# Shaping a minibinder for a Thermocladium Roadblock/LAMTOR2 protein

An arginine stands out on one helix of this target, a Roadblock/LAMTOR2 domain-containing protein from Thermocladium. Its long side chain offers both a carbon stem to lean on and a charged tip to pair with, right beside a mostly nonpolar patch. Our binder is a helical protein of 66 residues. Every structure and outcome here is a computed prediction, untested by experiment.

Target sequence: MAVSAKLDAVLDGLLRDLGGDGIGAILVRRDGLPVAQRFPPNIDTKTVAALSMLAAGALRRLGTDSKLGDLEYALIHYTGYMAYLDYVTPDIALVTVVNRNANLGLLLLLADQYINQIKQAMSIQ

Starting binder: SPLREKLLDAAHRGIRAVMAAEDGEDEQKRNGPDPEIQAQIEANKPKFYSYIAQVMEILAKMAAQQ

Modelled complex:
Amino acid sequence: MAVSAKLDAVLDGLLRDLGGDGIGAILVRRDGLPVAQRFPPNIDTKTVAALSMLAAGALRRLGTDSKLGDLEYALIHYTGYMAYLDYVTPDIALVTVVNRNANLGLLLLLADQYINQIKQAMSIQ
Amino acid sequence: SPLREKLLDAAHRGIRAVMAAEDGEDEQKRNGPDPEIQAQIEANKPKFYSYIAQVMEILAKMAAQQ
Repeated sequence: MAVSAKLDAVLDGLLRDLGGDGIGAILVRRDGLPVAQRFPPNIDTKTVAALSMLAAGALRRLGTDSKLGDLEYALIHYTGYMAYLDYVTPDIALVTVVNRNANLGLLLLLADQYINQIKQAMSIQ
Repeated sequence: SPLREKLLDAAHRGIRAVMAAEDGEDEQKRNGPDPEIQAQIEANKPKFYSYIAQVMEILAKMAAQQ
């Protein structure tokens, strides 16, 4: 199975395990290039990738310039949704979007478990 | 749309500017301070913030067209 197909299957599994609360997920390089995505068809995933990585860059500057350290993850609460950004490697991030009322503990657990599957699919230790 | 392409271009330029600043900082951590590298870092920081401002302006234009 091609790496892209394996990554698509991993994202499908993540959203399935989140049940009805999983809205979408995107695997994106630090430079803004989307690697894999699973969002409803009305979502412009290239724009989501670019804006997410631009925002992550600002968060990294905040940590560096204020001497707070490196960005490890970000959880963002919107009025209708939560977005969780977690790094697979320093150069690759997984962004998962769920309904606002989703179980946060489950989201964090599943993101970690599926990051391991992403690493395996990309042959990363 | 022309605005969407400008948005993506501005966003990617901003990402490249912040990555260039970070690459310079990482090199100085490894190899010690270098005035030429520090100058590159300081040049890329305002570029990054300028591209953020451009993205915000473009997003405002897109919202006004809705």

That arginine is Arg61. The target's Ala50, Met53, Leu54, Gly57 and Ala58 form the patch, while its Arg30, Asp44, Arg60 and Asp65 supply further charges. The binder meets this site with two helices. Each trial mutates the best binder so far, called the parent sequence, and is judged against it.

## 1. Leucine in place of Phe48

With leucine in place of Phe48, the binder is predicted to bind less readily. In the parent sequence, this ring on the binder's second helix lies against the target's Leu54, Gly57, Ala58 and Arg61. The variant has no reliable modelled placement. Leucine is also hydrophobic, but probably covers this surface less well than a broad, flat ring.

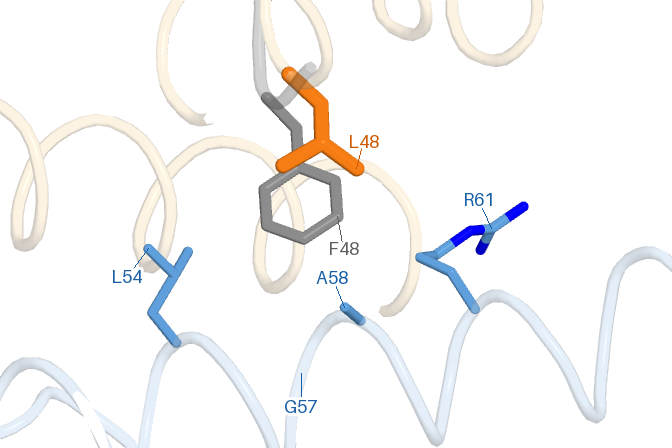
Leucine (orange) in place of Phe48 (gray), with the target's Leu54, Gly57, Ala58 and Arg61 (blue). These views use one predicted model apiece and draw its polar contacts as dashes; the text follows the consensus of the predictions, so the two can differ.

## 2. Arginine in place of Phe48

Checked in silico, arginine in place of Phe48 looks like a large downgrade. No dependable complex emerges. The mutation would bring a positive charge onto nonpolar surface and close to the target's Arg61, both plausible costs.

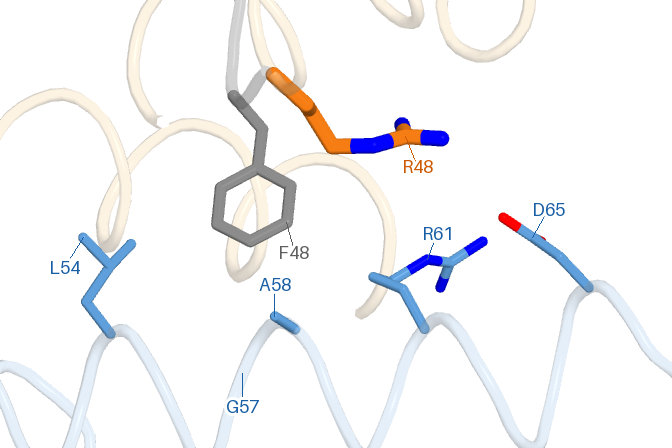
Arginine in place of Phe48, with the target's Leu54, Gly57, Ala58, Arg61 and Asp65.

## 3. Aspartate in place of Glu25

The variant with aspartate in place of Glu25 performs worse than the parent sequence in the prediction. Glu25, on the first helix, forms a salt bridge with the target's Arg61 despite lying near the like-charged Asp65. Aspartate keeps the charge but is one carbon shorter. It may struggle to reach the arginine, although the variant's position is too uncertain to tell.

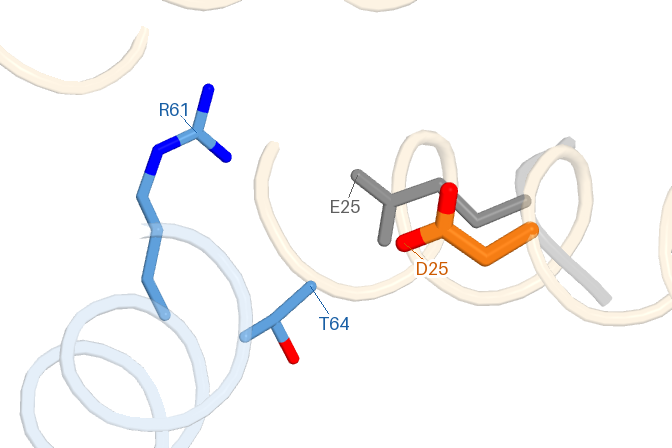
Aspartate in place of Glu25, with the target's Arg61 and Thr64.

## 4. Glutamine in place of Leu7

Given glutamine in place of Leu7, the binder is expected to bind far less readily. Leu7, early in the first helix, only grazes the target's Thr47, and the variant cannot be placed with confidence. So light a contact hardly explains the loss. The leucine may also help hold the binder's own helices together.

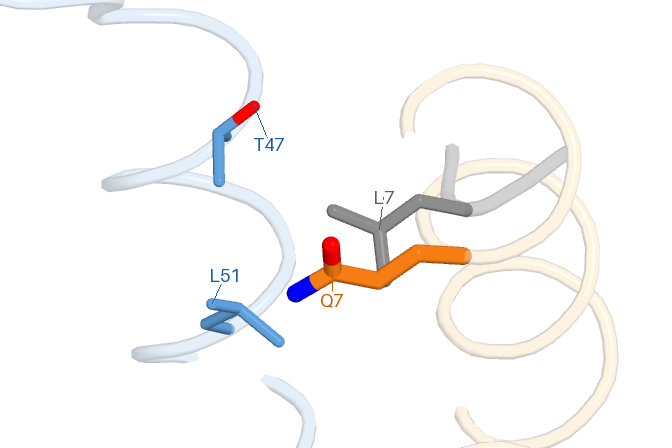
Glutamine in place of Leu7, with the target's Thr47 and Leu51.

## 5. Asparagine in place of Leu7

Asparagine in place of Leu7 computes as a steep downgrade. Again, a slight touch on the target's Thr47 gives way to an uncertain complex. Since amides of two different lengths both fare badly, the likely issue is the loss of hydrophobic character.

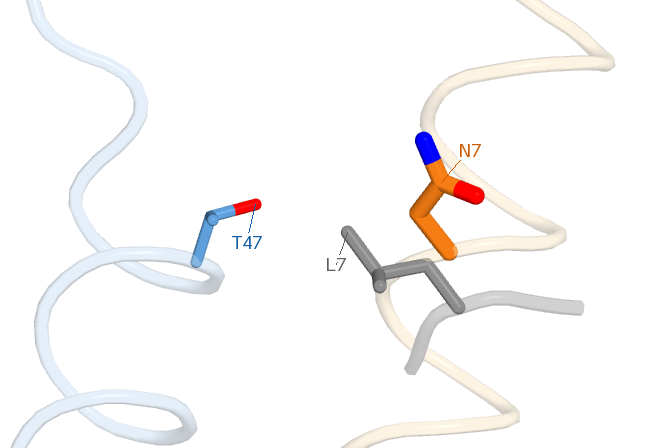
Asparagine in place of Leu7, with the target's Thr47.

## 6. Isoleucine in place of Val55

With isoleucine in place of Val55, predicted performance falls far below that of the parent sequence. Val55 rests on the target's Leu54 from the second helix, while the variant finds no convincing fit. Isoleucine adds just one carbon, which suggests there is little spare room here.

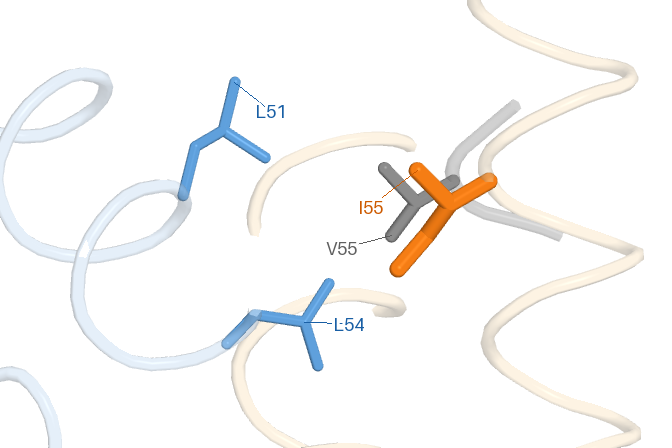
Isoleucine in place of Val55, with the target's Leu51 and Leu54.

## 7. Leucine in place of Ile15

Carrying leucine in place of Ile15, the binder is predicted to bind about as before. From the middle of the first helix, Ile15 touches the target's Asp31, Ala50, Met53 and Leu54, and leucine keeps all but Ala50. Elsewhere, the binder's Val18 leaves the target's Gly57, and its Lys45 settles against Arg61. Either branching pattern seems acceptable at this size. With no clear gain, Ile15 stays.

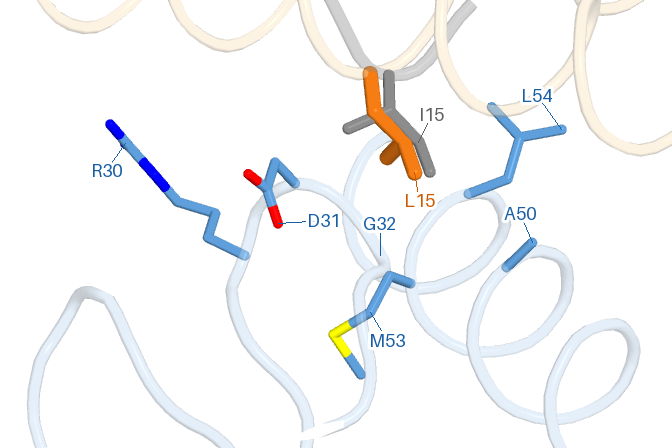
Leucine in place of Ile15, with target residues including Asp31, Ala50, Met53 and Leu54.

## 8. Glutamine in place of Arg16

In silico, glutamine in place of Arg16 looks like an upgrade. Neither residue makes lasting contact with the target from this spot on the first helix. The binder's Lys45 now leans on the target's Arg61, but it did so in the previous trial without benefit, so the contacts leave the gain unexplained. Shedding positive charge may help near an arginine-rich site. Gln16 joins the parent sequence.

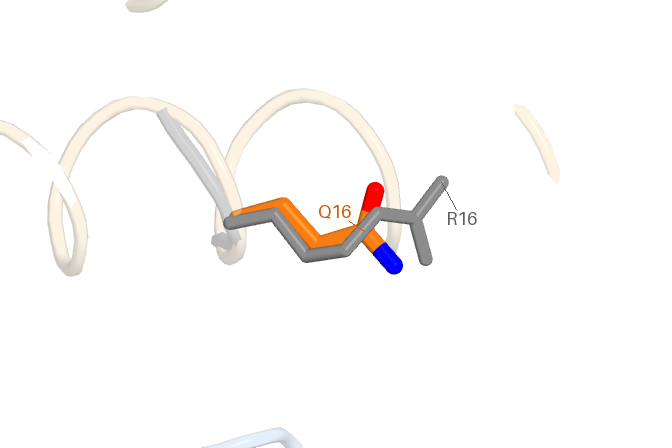
Glutamine in place of Arg16, with no target residue close enough to show.

## 9. Lysine in place of Phe48

The variant with lysine in place of Phe48 is predicted to perform far worse than the parent sequence. It has no trustworthy binding arrangement. Like arginine, lysine probably makes a poor cover for the target's Leu54, Gly57 and Ala58, and it puts like charge near Arg61.

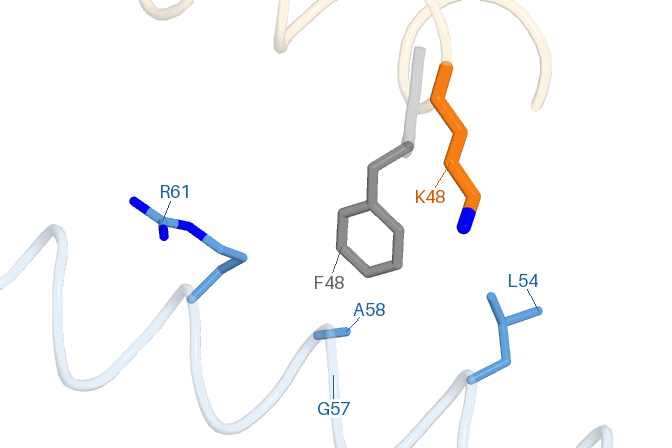
Lysine in place of Phe48, laid onto the earlier design's pose, with the target's Leu54, Gly57, Ala58 and Arg61.

## 10. Isoleucine in place of Glu22

With isoleucine in place of Glu22, the binder is expected to bind much less readily. This first-helix glutamate forms salt bridges with the target's Arg30 and Arg60 and also lies along Arg60. Isoleucine cannot pair with either charge, which is the likely reason the variant has no settled position on the target.

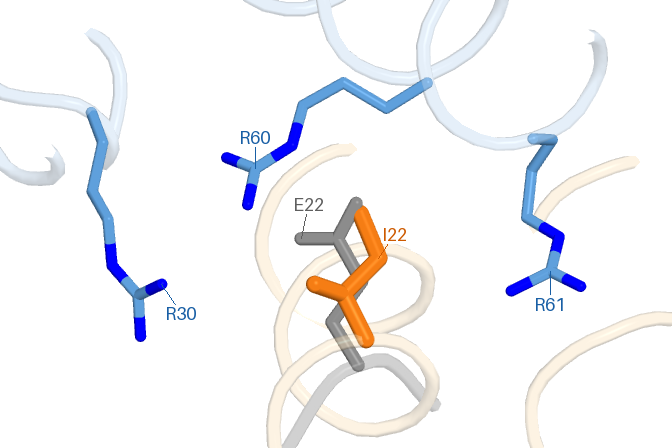
Isoleucine in place of Glu22, with the target's Arg30, Arg60 and Arg61.

## 11. Glycine in place of Ala11

Glycine in place of Ala11 looks like a major downgrade in the computation. Ala11 sets its methyl group against the target's Ala50, and the complex becomes uncertain without it. Glycine also tends to loosen helices, so the mutation may harm both the fit and the first helix itself.

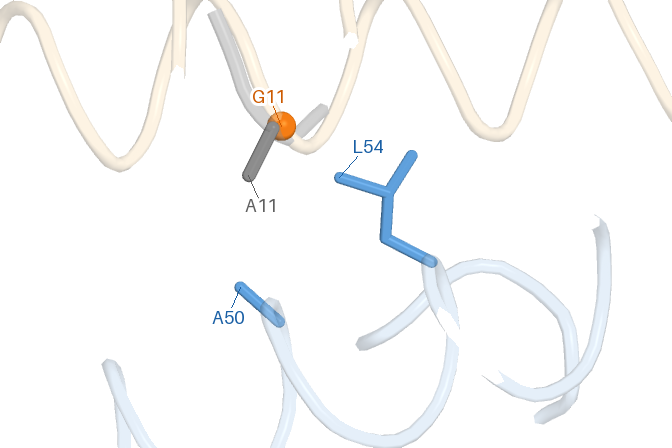
Glycine in place of Ala11, with the target's Ala50 and Leu54.

## 12. Asparagine in place of Val18

With asparagine in place of Val18, predicted performance rises far above that of the parent sequence. Valine, on the first helix, simply rests against the target's Gly57 and Arg61. Asparagine forms hydrogen bonds to the backbone of Gly57 and to Arg61, although the binder's Glu22 stops lying along Arg60.

Glycine has no side chain to shield its backbone, so a short amide can reach it. These bonds probably explain the gain, as they engage polar groups that valine could only cover. Asn18 is carried forward.

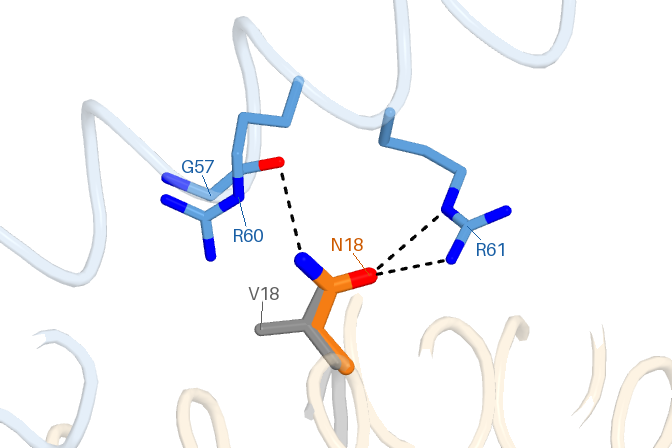
Asparagine in place of Val18, with the target's Gly57, Arg60 and Arg61.

## 13. Serine in place of Asp9

Given serine in place of Asp9, the binder is predicted to bind less readily. Neither side chain holds a contact with the target from this first-helix position, so the interface offers no explanation. The aspartate may matter through overall charge or interactions within the binder.

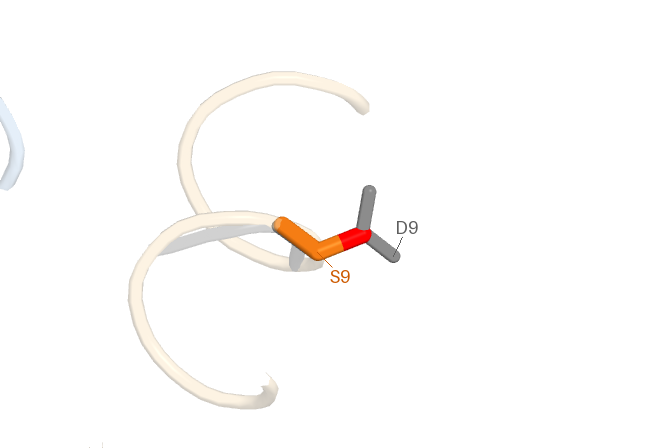
Serine in place of Asp9, with no target residue close enough to show.

## 14. Leucine in place of Gly24 and glutamate in place of Gln38

Checked in silico, leucine in place of Gly24 together with glutamate in place of Gln38 looks like an upgrade. The positions lie on the first and second helices respectively, and neither steadily touches the target before or after. Leucine may firm up its helix, and glutamate adds negative charge, but neither can be credited alone. Both enter the parent sequence.

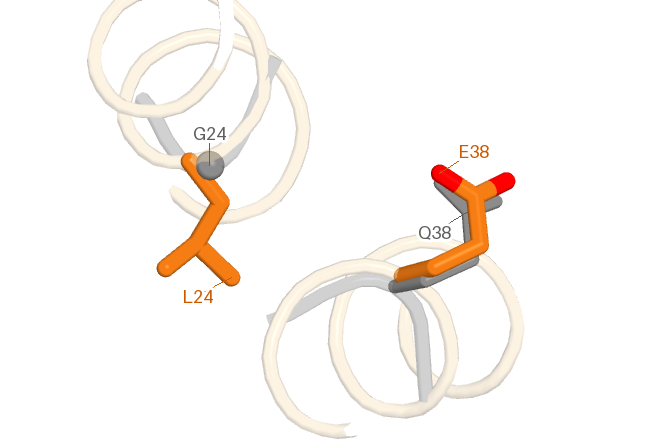
Leucine in place of Gly24 and glutamate in place of Gln38, with no target residue close enough to show.

## 15. Glutamine in place of Phe48

The variant with glutamine in place of Phe48 does far worse than the parent sequence in the prediction. Glutamine merely brushes the target's Arg61, giving up the ring's contacts with Leu54, Gly57 and Ala58. The binder's Asn18 loses its hydrogen bonds and now only rests on Gly57.

New contacts do not compensate: the binder's Glu22 leans on Arg30, and its Lys29 forms a salt bridge with Asp70. The ring thus appears to support neighboring interactions as well as its own.

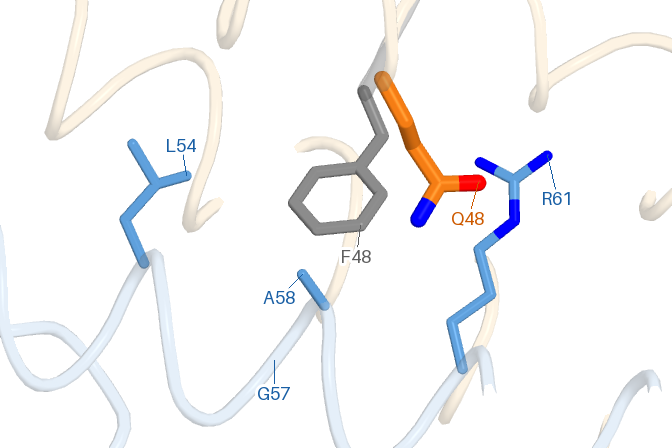
Glutamine in place of Phe48, with the target's Leu54, Gly57, Ala58 and Arg61.

## 16. Tyrosine in place of Phe48

With tyrosine in place of Phe48, the binder is expected to bind far less readily. Tyrosine still covers the target's Leu54, Gly57 and Ala58 and adds hydrogen bonds to the backbone of Leu54 and Ala58, but it no longer lies against Arg61.

A hydroxyl must shed water to enter an interface, and may displace the ring, so new hydrogen bonds need not be a net gain. Taken together, the variants here suggest a need for a flat, wholly nonpolar side chain.

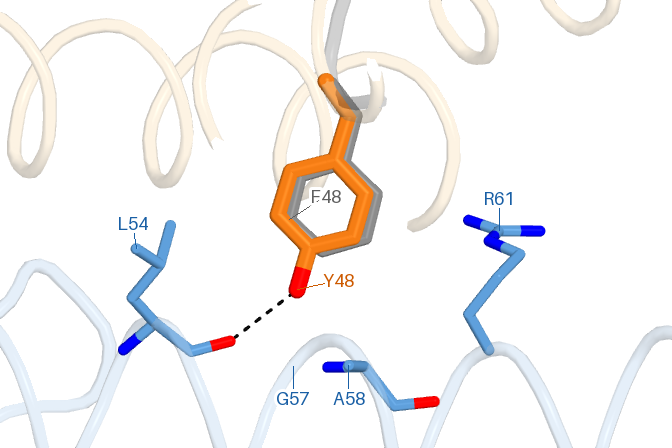
Tyrosine in place of Phe48, with the target's Leu54, Gly57, Ala58 and Arg61.

## 17. Phenylalanine in place of Leu8 and arginine in place of Lys45

Phenylalanine in place of Leu8, combined with arginine in place of Lys45, computes as a large downgrade. On the first helix, Leu8 touches the target's Thr47, whereas phenylalanine also reaches Lys46 and Ala50. On the second, arginine keeps the salt bridge with Asp65 and stays near the like-charged Arg61, but no longer packs against it.

The binder's Tyr49 gains a hydrogen bond to Asp65, while its Ile15 loses Ala50 and its Phe48 loses Leu54. Added bulk may shift the binder off the central patch, though the two mutations' effects cannot be separated.

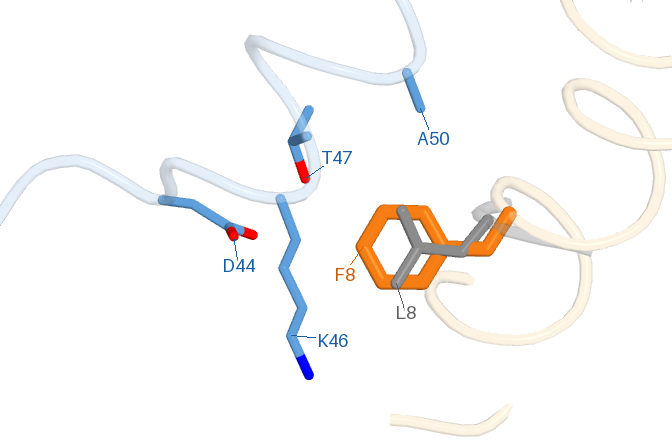
Phenylalanine in place of Leu8, with the target's Asp44, Lys46, Thr47 and Ala50.

## What this target wants from a binder

The best design comes from trial 14 and carries Gln16, Asn18, Leu24 and Glu38. It is predicted to bind far better than the start, with a confidently modelled interface.

Final binder: SPLREKLLDAAHRGIQANMAAEDLEDEQKRNGPDPEIEAQIEANKPKFYSYIAQVMEILAKMAAQQ

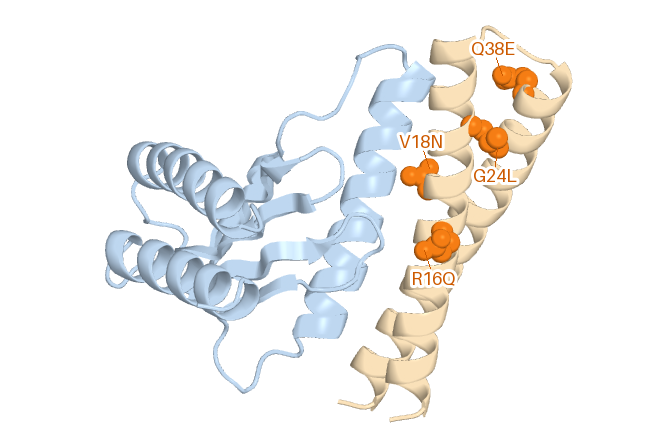
The final complex, with the target in pale blue, the binder in pale orange and the side chains changed from the start as orange spheres.

The predictions favor a closely fitted hydrophobic center around the target's Leu54. On the binder, that means phenylalanine at 48, isoleucine or leucine at 15, and compact valine at 55, with Ile52 alongside. Toward the target's Thr47 and Ala50, they favor keeping Leu7 and Ala11, next to the contacts made by Leu8 and His12.

Around this center, the target's arginines appear to want polar partners of suitable reach. The binder's Asn18 bonds to Arg61 and the Gly57 backbone, Glu25 pairs with Arg61, and Glu22 with Arg30 and Arg60. In the final model, Met19 and Asp23 also engage Arg30, while the binder's Arg4 and Lys45 pair with the target's Asp44 and Asp65. Away from the interface, the predictions favor Asp9, Gln16 and the Leu24–Glu38 combination, for reasons the contacts do not reveal.

They weigh against a smaller, polar or charged side chain at 48, extra bulk at 55, amides at 7, glycine at 11, a hydrophobic residue at 22, a shorter acid at 25, and Phe8 combined with Arg45.